A serine at the start of a helix marks this site on the acyl carrier protein of the Burkholderia cepacia complex. In such proteins, it carries the phosphopantetheine arm that holds growing acyl chains.

Target sequence: MDTIKKIINEISETEIDFELTDEIKLADDLHFDSLKYIDLLVFLESETGISISEEEMTQIKTIGDLRNLLQAKA

Starting minibinder, 80 residues: SVDEYLSGLSPEFRRLMYRILRVEAILGGLSSVEEAFAHMAERPEEVRPKLLRLARRAGLDEREVEKVVRALRAYYRANN

Folding the sequences together gives this model.
Amino acid sequence: MDTIKKIINEISETEIDFELTDEIKLADDLHFDSLKYIDLLVFLESETGISISEEEMTQIKTIGDLRNLLQAKA
Amino acid sequence: SVDEYLSGLSPEFRRLMYRILRVEAILGGLSSVEEAFAHMAERPEEVRPKLLRLARRAGLDEREVEKVVRALRAYYRANN
């Protein structure tokens, strides 16, 4: 299972049935609100030890942005 | 002020709440953390289950969630 899809399914509390391409937007396409954004932030910090600022988190707008963040922190 | 309404929370839970409020303000195009708090205060029951999950994920005391819900309700009552 794709690591990104696993994370998104966890935060969305559902199993996404379409391909998560890098251009998919968290807010516009996945309907992430502020609480889901923070839930994602907290999940990433707890699972990886990555420290993410609020500024960095608001810069993550697409799945590609999330993938780049995870690769940079790995 | 929002500081007064959140004064009963642990430092860690207060930090979580301010992170939530800052993101809410940015995504909602609001000018301040207080406007974000006011917006959340309109539907405190919708906030509760999401905060419970966040508290559990962050390893924070889930019992503080009710302090937040009470603060939201107190804010709404004072401003409406």
């Amino acid at each position: 299972m794709d690591t990104i899809k696993k994370i998104i399914n966890e935060i969305s509390e559902t199993e996404i049935d379409f391909e998560l391409t890098d251009e998919i937007k968290l807010a516009d396409d996945l309907h992430f609100d502020s609480l889901k954004y923070i839930d994602l932030l907290v999940f990433l910090e707890s699972e990886t030890g990555i420290s993410i600022s609020e500024e960095e988190m608001t810069q993550i707008k697409t799945i590609g942005d999330l993938r780049n963040l995870l690769q940079a922190k790995a | 002020s929002v500081d007064e309404y959140l004064s009963g929370l642990s430092p860690e839970f207060r930090r979580l709440m301010y992170r939530i409020l800052r993101v809410e303000a940015i995504l909602g195009g609001l000018s301040s953390v207080e406007e974000a708090f006011a917006h959340m205060a309109e539907r405190p029951e919708e906030v509760r289950p999401k905060l419970l999950r966040l508290a559990r994920r962050a390893g924070l005391d889930e019992r503080e969630v009710e302090k937040v819900v009470r603060a939201l309700r107190a804010y709404y009552r004072a401003n409406n």

The serine is target S34. All structures and binding effects here are computed rather than measured. Each variant introduces mutations into the best binder so far, called the parent.

## Variant 1

Do Y to F at position 18 and L to S at position 54 give stronger binding than the parent's?

Prediction: No, binding weakens.

In binder helix 4, L54 rests against target I38, D39 and V42. Serine offers only a hydrogen bond to D39, and binder R57 also loses target V42 and F43. Position 18, in helix 2, has no steady contact either way, so lost nonpolar packing is the likelier cause.

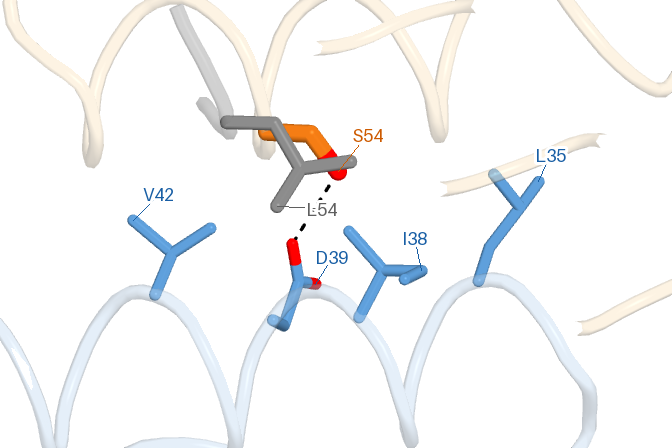
L to S at position 54 near target L35, I38, D39 and V42, with the old side chain gray, the new orange and target residues blue. In every panel, a dashed line is a polar contact in that particular model; a bond that most other predictions lack is treated as absent in the text.

## Variant 2

How does a variant with R to Y at position 19 and V to Y at position 23 stack up against the parent?

Prediction: It falls behind.

In binder helix 2, R19 forms salt bridges with target E45 and E54, touches L41 and hydrogen-bonds to the I52 backbone. Tyrosine trades all this for contact with target M57. Binder Y23 keeps target S34, Y37 and I38 but loses T58. Removing a positive charge beside two glutamates plausibly hurts, though neither mutation is tested alone.

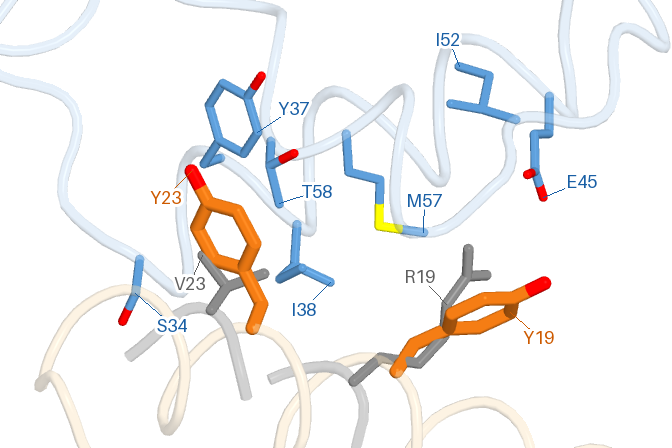
R to Y at position 19 and V to Y at position 23, with target S34, Y37, I38, E45, I52, M57 and T58.

## Variant 3

Would L to F at position 16 with R to Y at position 22 make binding weaker or stronger?

Prediction: Weaker, most likely.

Both lie in binder helix 2. Tyrosine lies against target E54 but cannot keep the arginine's salt bridge, while position 16 merely grazes target V42 instead of I38. Binder I20 also loses target L35, and binder V23 loses target S34. The rings apparently add too little to compensate.

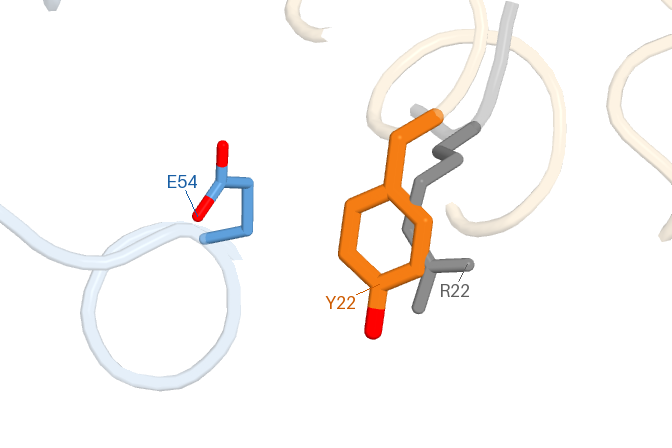
R to Y at position 22, beside target E54.

## Variant 4

What is the binding outcome of R to I at position 22 with M to L at position 40?

Prediction: Improved binding. This becomes the parent.

Position 22 exchanges its salt bridge to target E54 for contact with target M57. Binder R19 and V23 now reach M57 too, although R19 loses target L41 and binder L27 loses target Y37. A nonpolar cluster around the methionine may explain the gain, but binder L40, brushing target S34 from helix 3, could contribute.

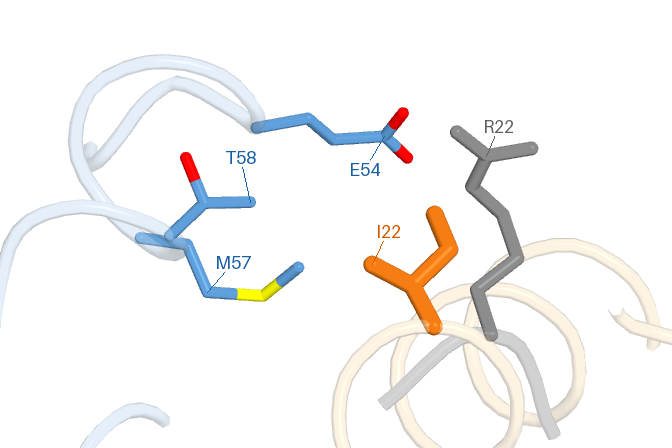
R to I at position 22, with target E54, M57 and T58.

## Variant 5

A colleague thinks R to Y at position 57 weakens binding. Is that so?

Prediction: Yes, by a wide margin.

From helix 4, binder R57 pairs with target E10 and D39 while lying against V42 and F43. Arginine suits this mixed surface with its charged tip and long hydrocarbon stem. Tyrosine cannot form those salt bridges, which may be the trouble, but the variant cannot be placed reliably on the target.

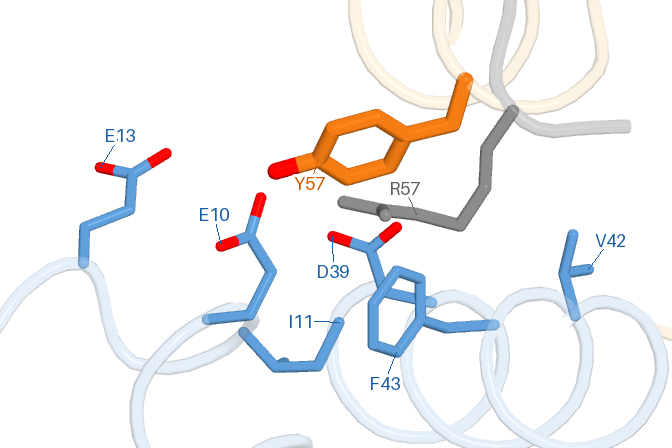
R to Y at position 57, with target E10, D39, V42 and F43.

## Variant 6

Do L to I at position 51 and L to Y at position 54 strengthen binding?

Prediction: No, binding weakens greatly.

In the parent's helix 4, L51 only skims target L35, whereas L54 fits against target I38, D39 and V42. Tyrosine may be too bulky there, although the modelled complex is too uncertain to show new contacts or assign blame.

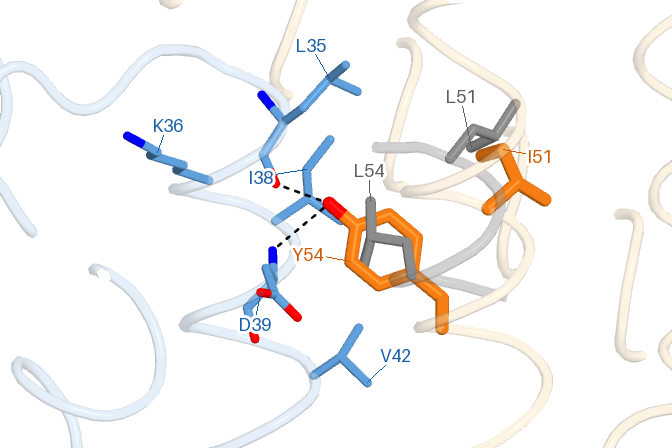
L to I at position 51 and L to Y at position 54, with target L35, I38, D39 and V42.

## Variant 7

How does I to T at position 22 with L to G at position 51 compare with the parent?

Prediction: Far behind it.

The smaller, more polar threonine loses target M57, and glycine gives up a light touch on target L35. Binder V47 also leaves L35, and binder L54 leaves target V42. Reduced packing at position 22 and a helix loosened by glycine are both plausible causes.

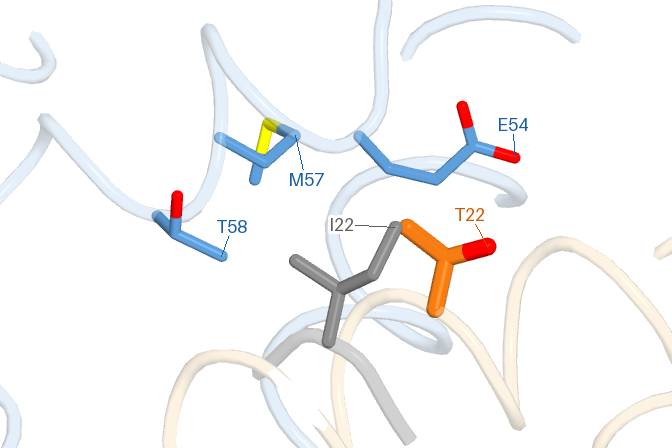
I to T at position 22, with target E54, M57 and T58.

## Variant 8

Would R to Q at position 19 weaken binding or strengthen it?

Prediction: Weaken it, most likely.

Glutamine hydrogen-bonds to target E54 but lacks the arginine's salt bridge to E45, backbone bond to I52 and contact with M57. Binder I22 loses M57 as well. This single mutation suggests that arginine's reach and charge matter here, consistent with variant 2.

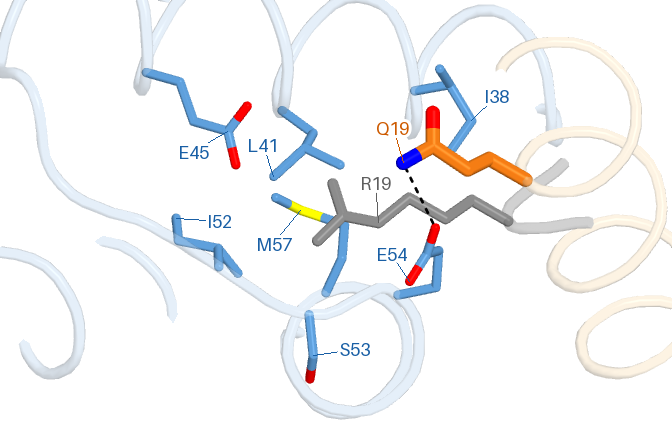
R to Q at position 19, with target E45, I52, E54 and M57.

## Variant 9

How would you characterise binding after R to W at position 57?

Prediction: Severely impaired.

No dependable binding arrangement emerges. Tryptophan could in principle cover target V42 and F43, but it cannot replace the salt bridges to E10 and D39. As with tyrosine, a rigid, neutral ring seems a poor substitute for a flexible cation.

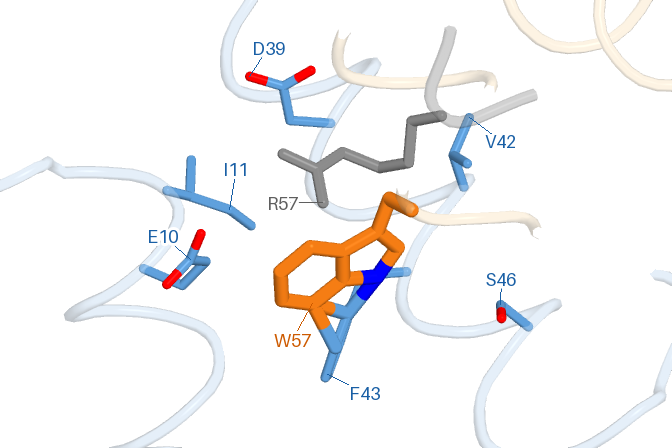
R to W at position 57, with target E10, D39, V42 and F43.

## Variant 10

Does V to I at position 47 with L to Y at position 54 impair binding, as a colleague suspects?

Prediction: Yes, greatly.

Both mutations enlarge helix 4 residues that already meet the target: V47 at target L35, and L54 at target I38, D39 and V42. The new contacts cannot be established. Tyrosine at position 54 is shared with variant 6, making crowding there a suspect, though it is not tested alone.

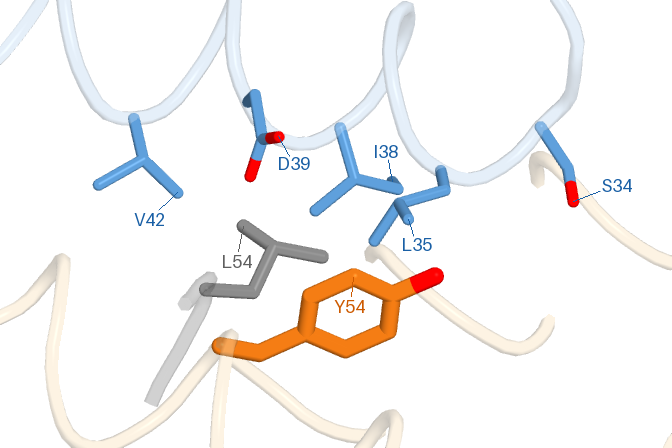
L to Y at position 54, with target L35, I38, D39 and V42.

## Variant 11

Does L to I at position 54 bring about stronger binding?

Prediction: Yes, stronger binding results. The mutation is carried forward.

Isoleucine keeps target I38 and D39 and contacts L35 in place of V42. It matches leucine in size but branches nearer the backbone, so the gain probably reflects shape. It comes despite binder R19 losing its salt bridge to target E45.

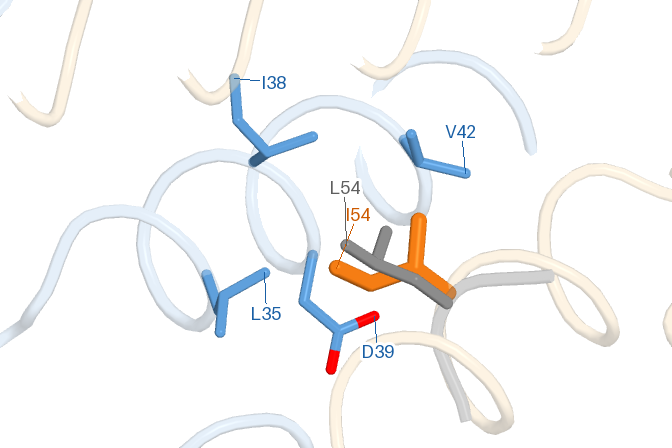
L to I at position 54, with target L35, I38, D39 and V42.

## Variant 12

Where does R to K at position 53 with R to W at position 57 stand against the parent?

Prediction: Far behind.

In the parent's helix 4, R53 pairs with target E13 and D39, and R57 with target E10 and D39. The variant has no trustworthy placement. Lysine preserves the charge, and tryptophan alone is very damaging in variant 9, so position 57 probably suffices to explain the result.

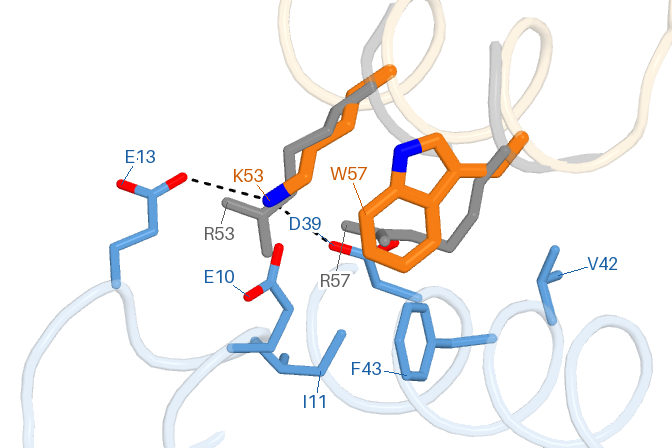
R to K at position 53 and R to W at position 57, with target E10, E13, D39, V42 and F43.

## Variant 13

Would binding be weaker or stronger with E to A at position 24?

Prediction: Probably weaker.

From helix 2, binder E24 hydrogen-bonds to target S34. Alanine has no polar group and scarcely reaches the serine. Binder I22 and V23 also lose target M57, although binder R19 regains target E45. The serine appears to favor a hydrogen-bonding partner.

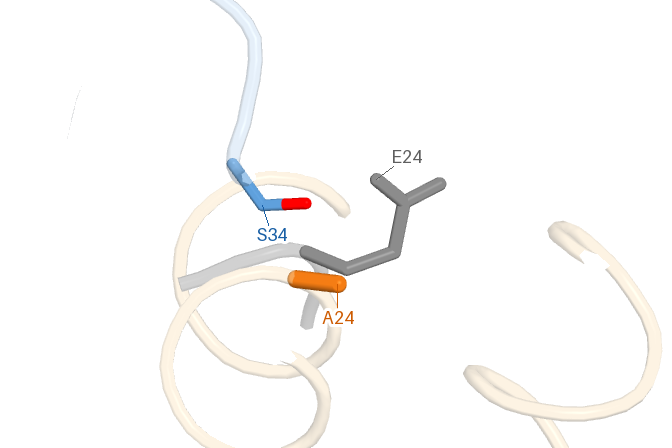
E to A at position 24, beside target S34.

## Variant 14

What happens to binding with L to R at position 40?

Prediction: It is greatly impaired.

Leucine only brushes target S34, whereas arginine hydrogen-bonds to it, pairs with target D33 and touches L35. These gains do not explain the result. Binder I22 loses target M57 and binder V47 loses target L35, so accommodating arginine may disturb more valuable packing.

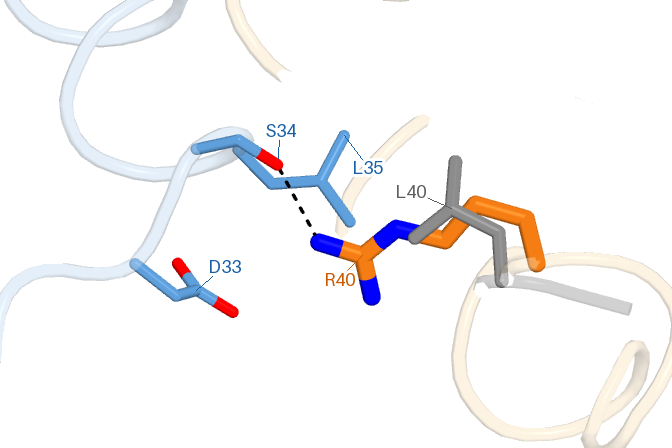
L to R at position 40, with target D33, S34 and L35.

## Variant 15

A colleague expects poorer binding from L to M at position 16 with K to Q at position 50. Do you agree?

Prediction: Yes, much poorer.

In helix 4, glutamine keeps the lysine's contact with target L35 but loses its salt bridge to D33. Binder M16 settles against target V42, yet binder R19 and I22 lose target M57, and binder V47 loses target L35. The missing charge may matter, but the two mutations cannot be separated.

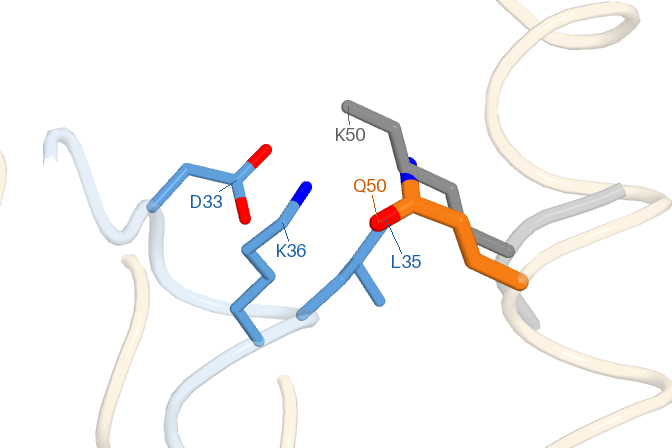
K to Q at position 50, with target D33, L35 and K36.

## Variant 16

Do Y to R at position 18 and I to Q at position 26 yield stronger binding?

Prediction: Yes, binding strengthens. Both mutations are kept.

In helix 2, position 18 goes from no steady contact to a salt bridge with target E54, which binder I22 now touches too. Glutamine retains the isoleucine's contact with target T58. The new charge pair is an appealing explanation, though either mutation could contribute.

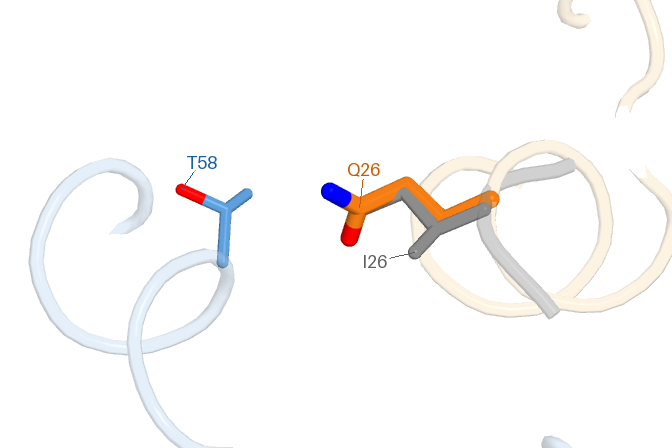
I to Q at position 26, beside target T58.

## Variant 17

How does R to T at position 18 with R to G at position 53 stack up against the parent?

Prediction: Roughly level. The parent is retained.

Threonine loses the salt bridge to target E54. Glycine gives up those to target E13 and D39, plus hydrogen bonds to the E10 and I11 backbone. The contacts do not explain why so little changes, a reminder that a modelled salt bridge need not add binding strength.

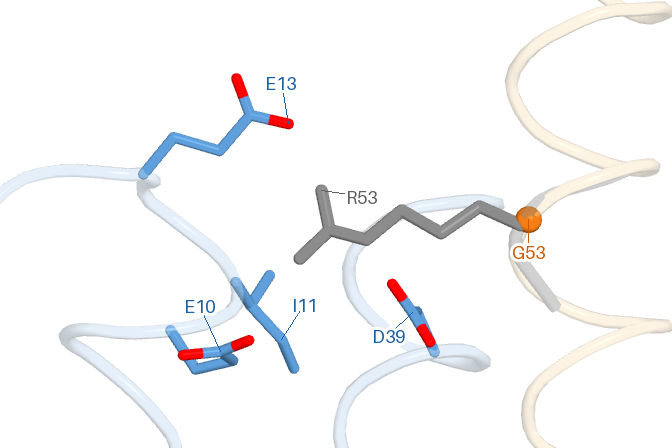
R to G at position 53, with target E10, I11, E13 and D39.

## What the target favors

The best design is variant 16, with a confidently modelled interface and far better predicted binding than the start. It carries Y to R at position 18, R to I at position 22, I to Q at position 26, M to L at position 40 and L to I at position 54.

Final sequence: SVDEYLSGLSPEFRRLMRRILIVEAQLGGLSSVEEAFAHLAERPEEVRPKLLRIARRAGLDEREVEKVVRALRAYYRANN

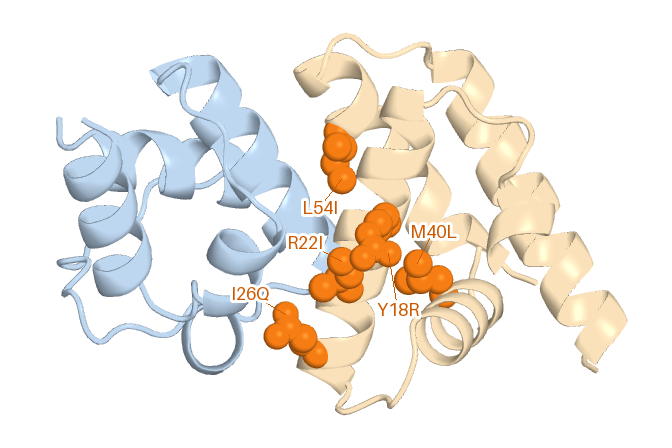
The final complex, with the target pale blue, the binder pale orange and side chains that differ from the start as orange spheres.

The predictions favor compact nonpolar side chains along binder helices 2 and 4. Binder I20, V23, V47 and I54 together cover the patch around target L35 and I38, while binder I22 and V23 meet target M57.

Around that core, they favor positive charges facing the target's acids: binder R19 at target E45, binder R57 at target E10 and D39, and probably binder K50 at target D33. Position 24 does better with glutamate, a hydrogen-bond partner for target S34, than with alanine. Binder R18 and R53 seem less essential, since replacing both changes little.

The predictions argue against aromatic rings at position 57, glutamine at 19 and arginine at 40. On the weaker evidence of paired mutations, they also discourage tyrosine at 19, 22, 23 or 54, small polar residues at 22 or 54, and glycine at 51.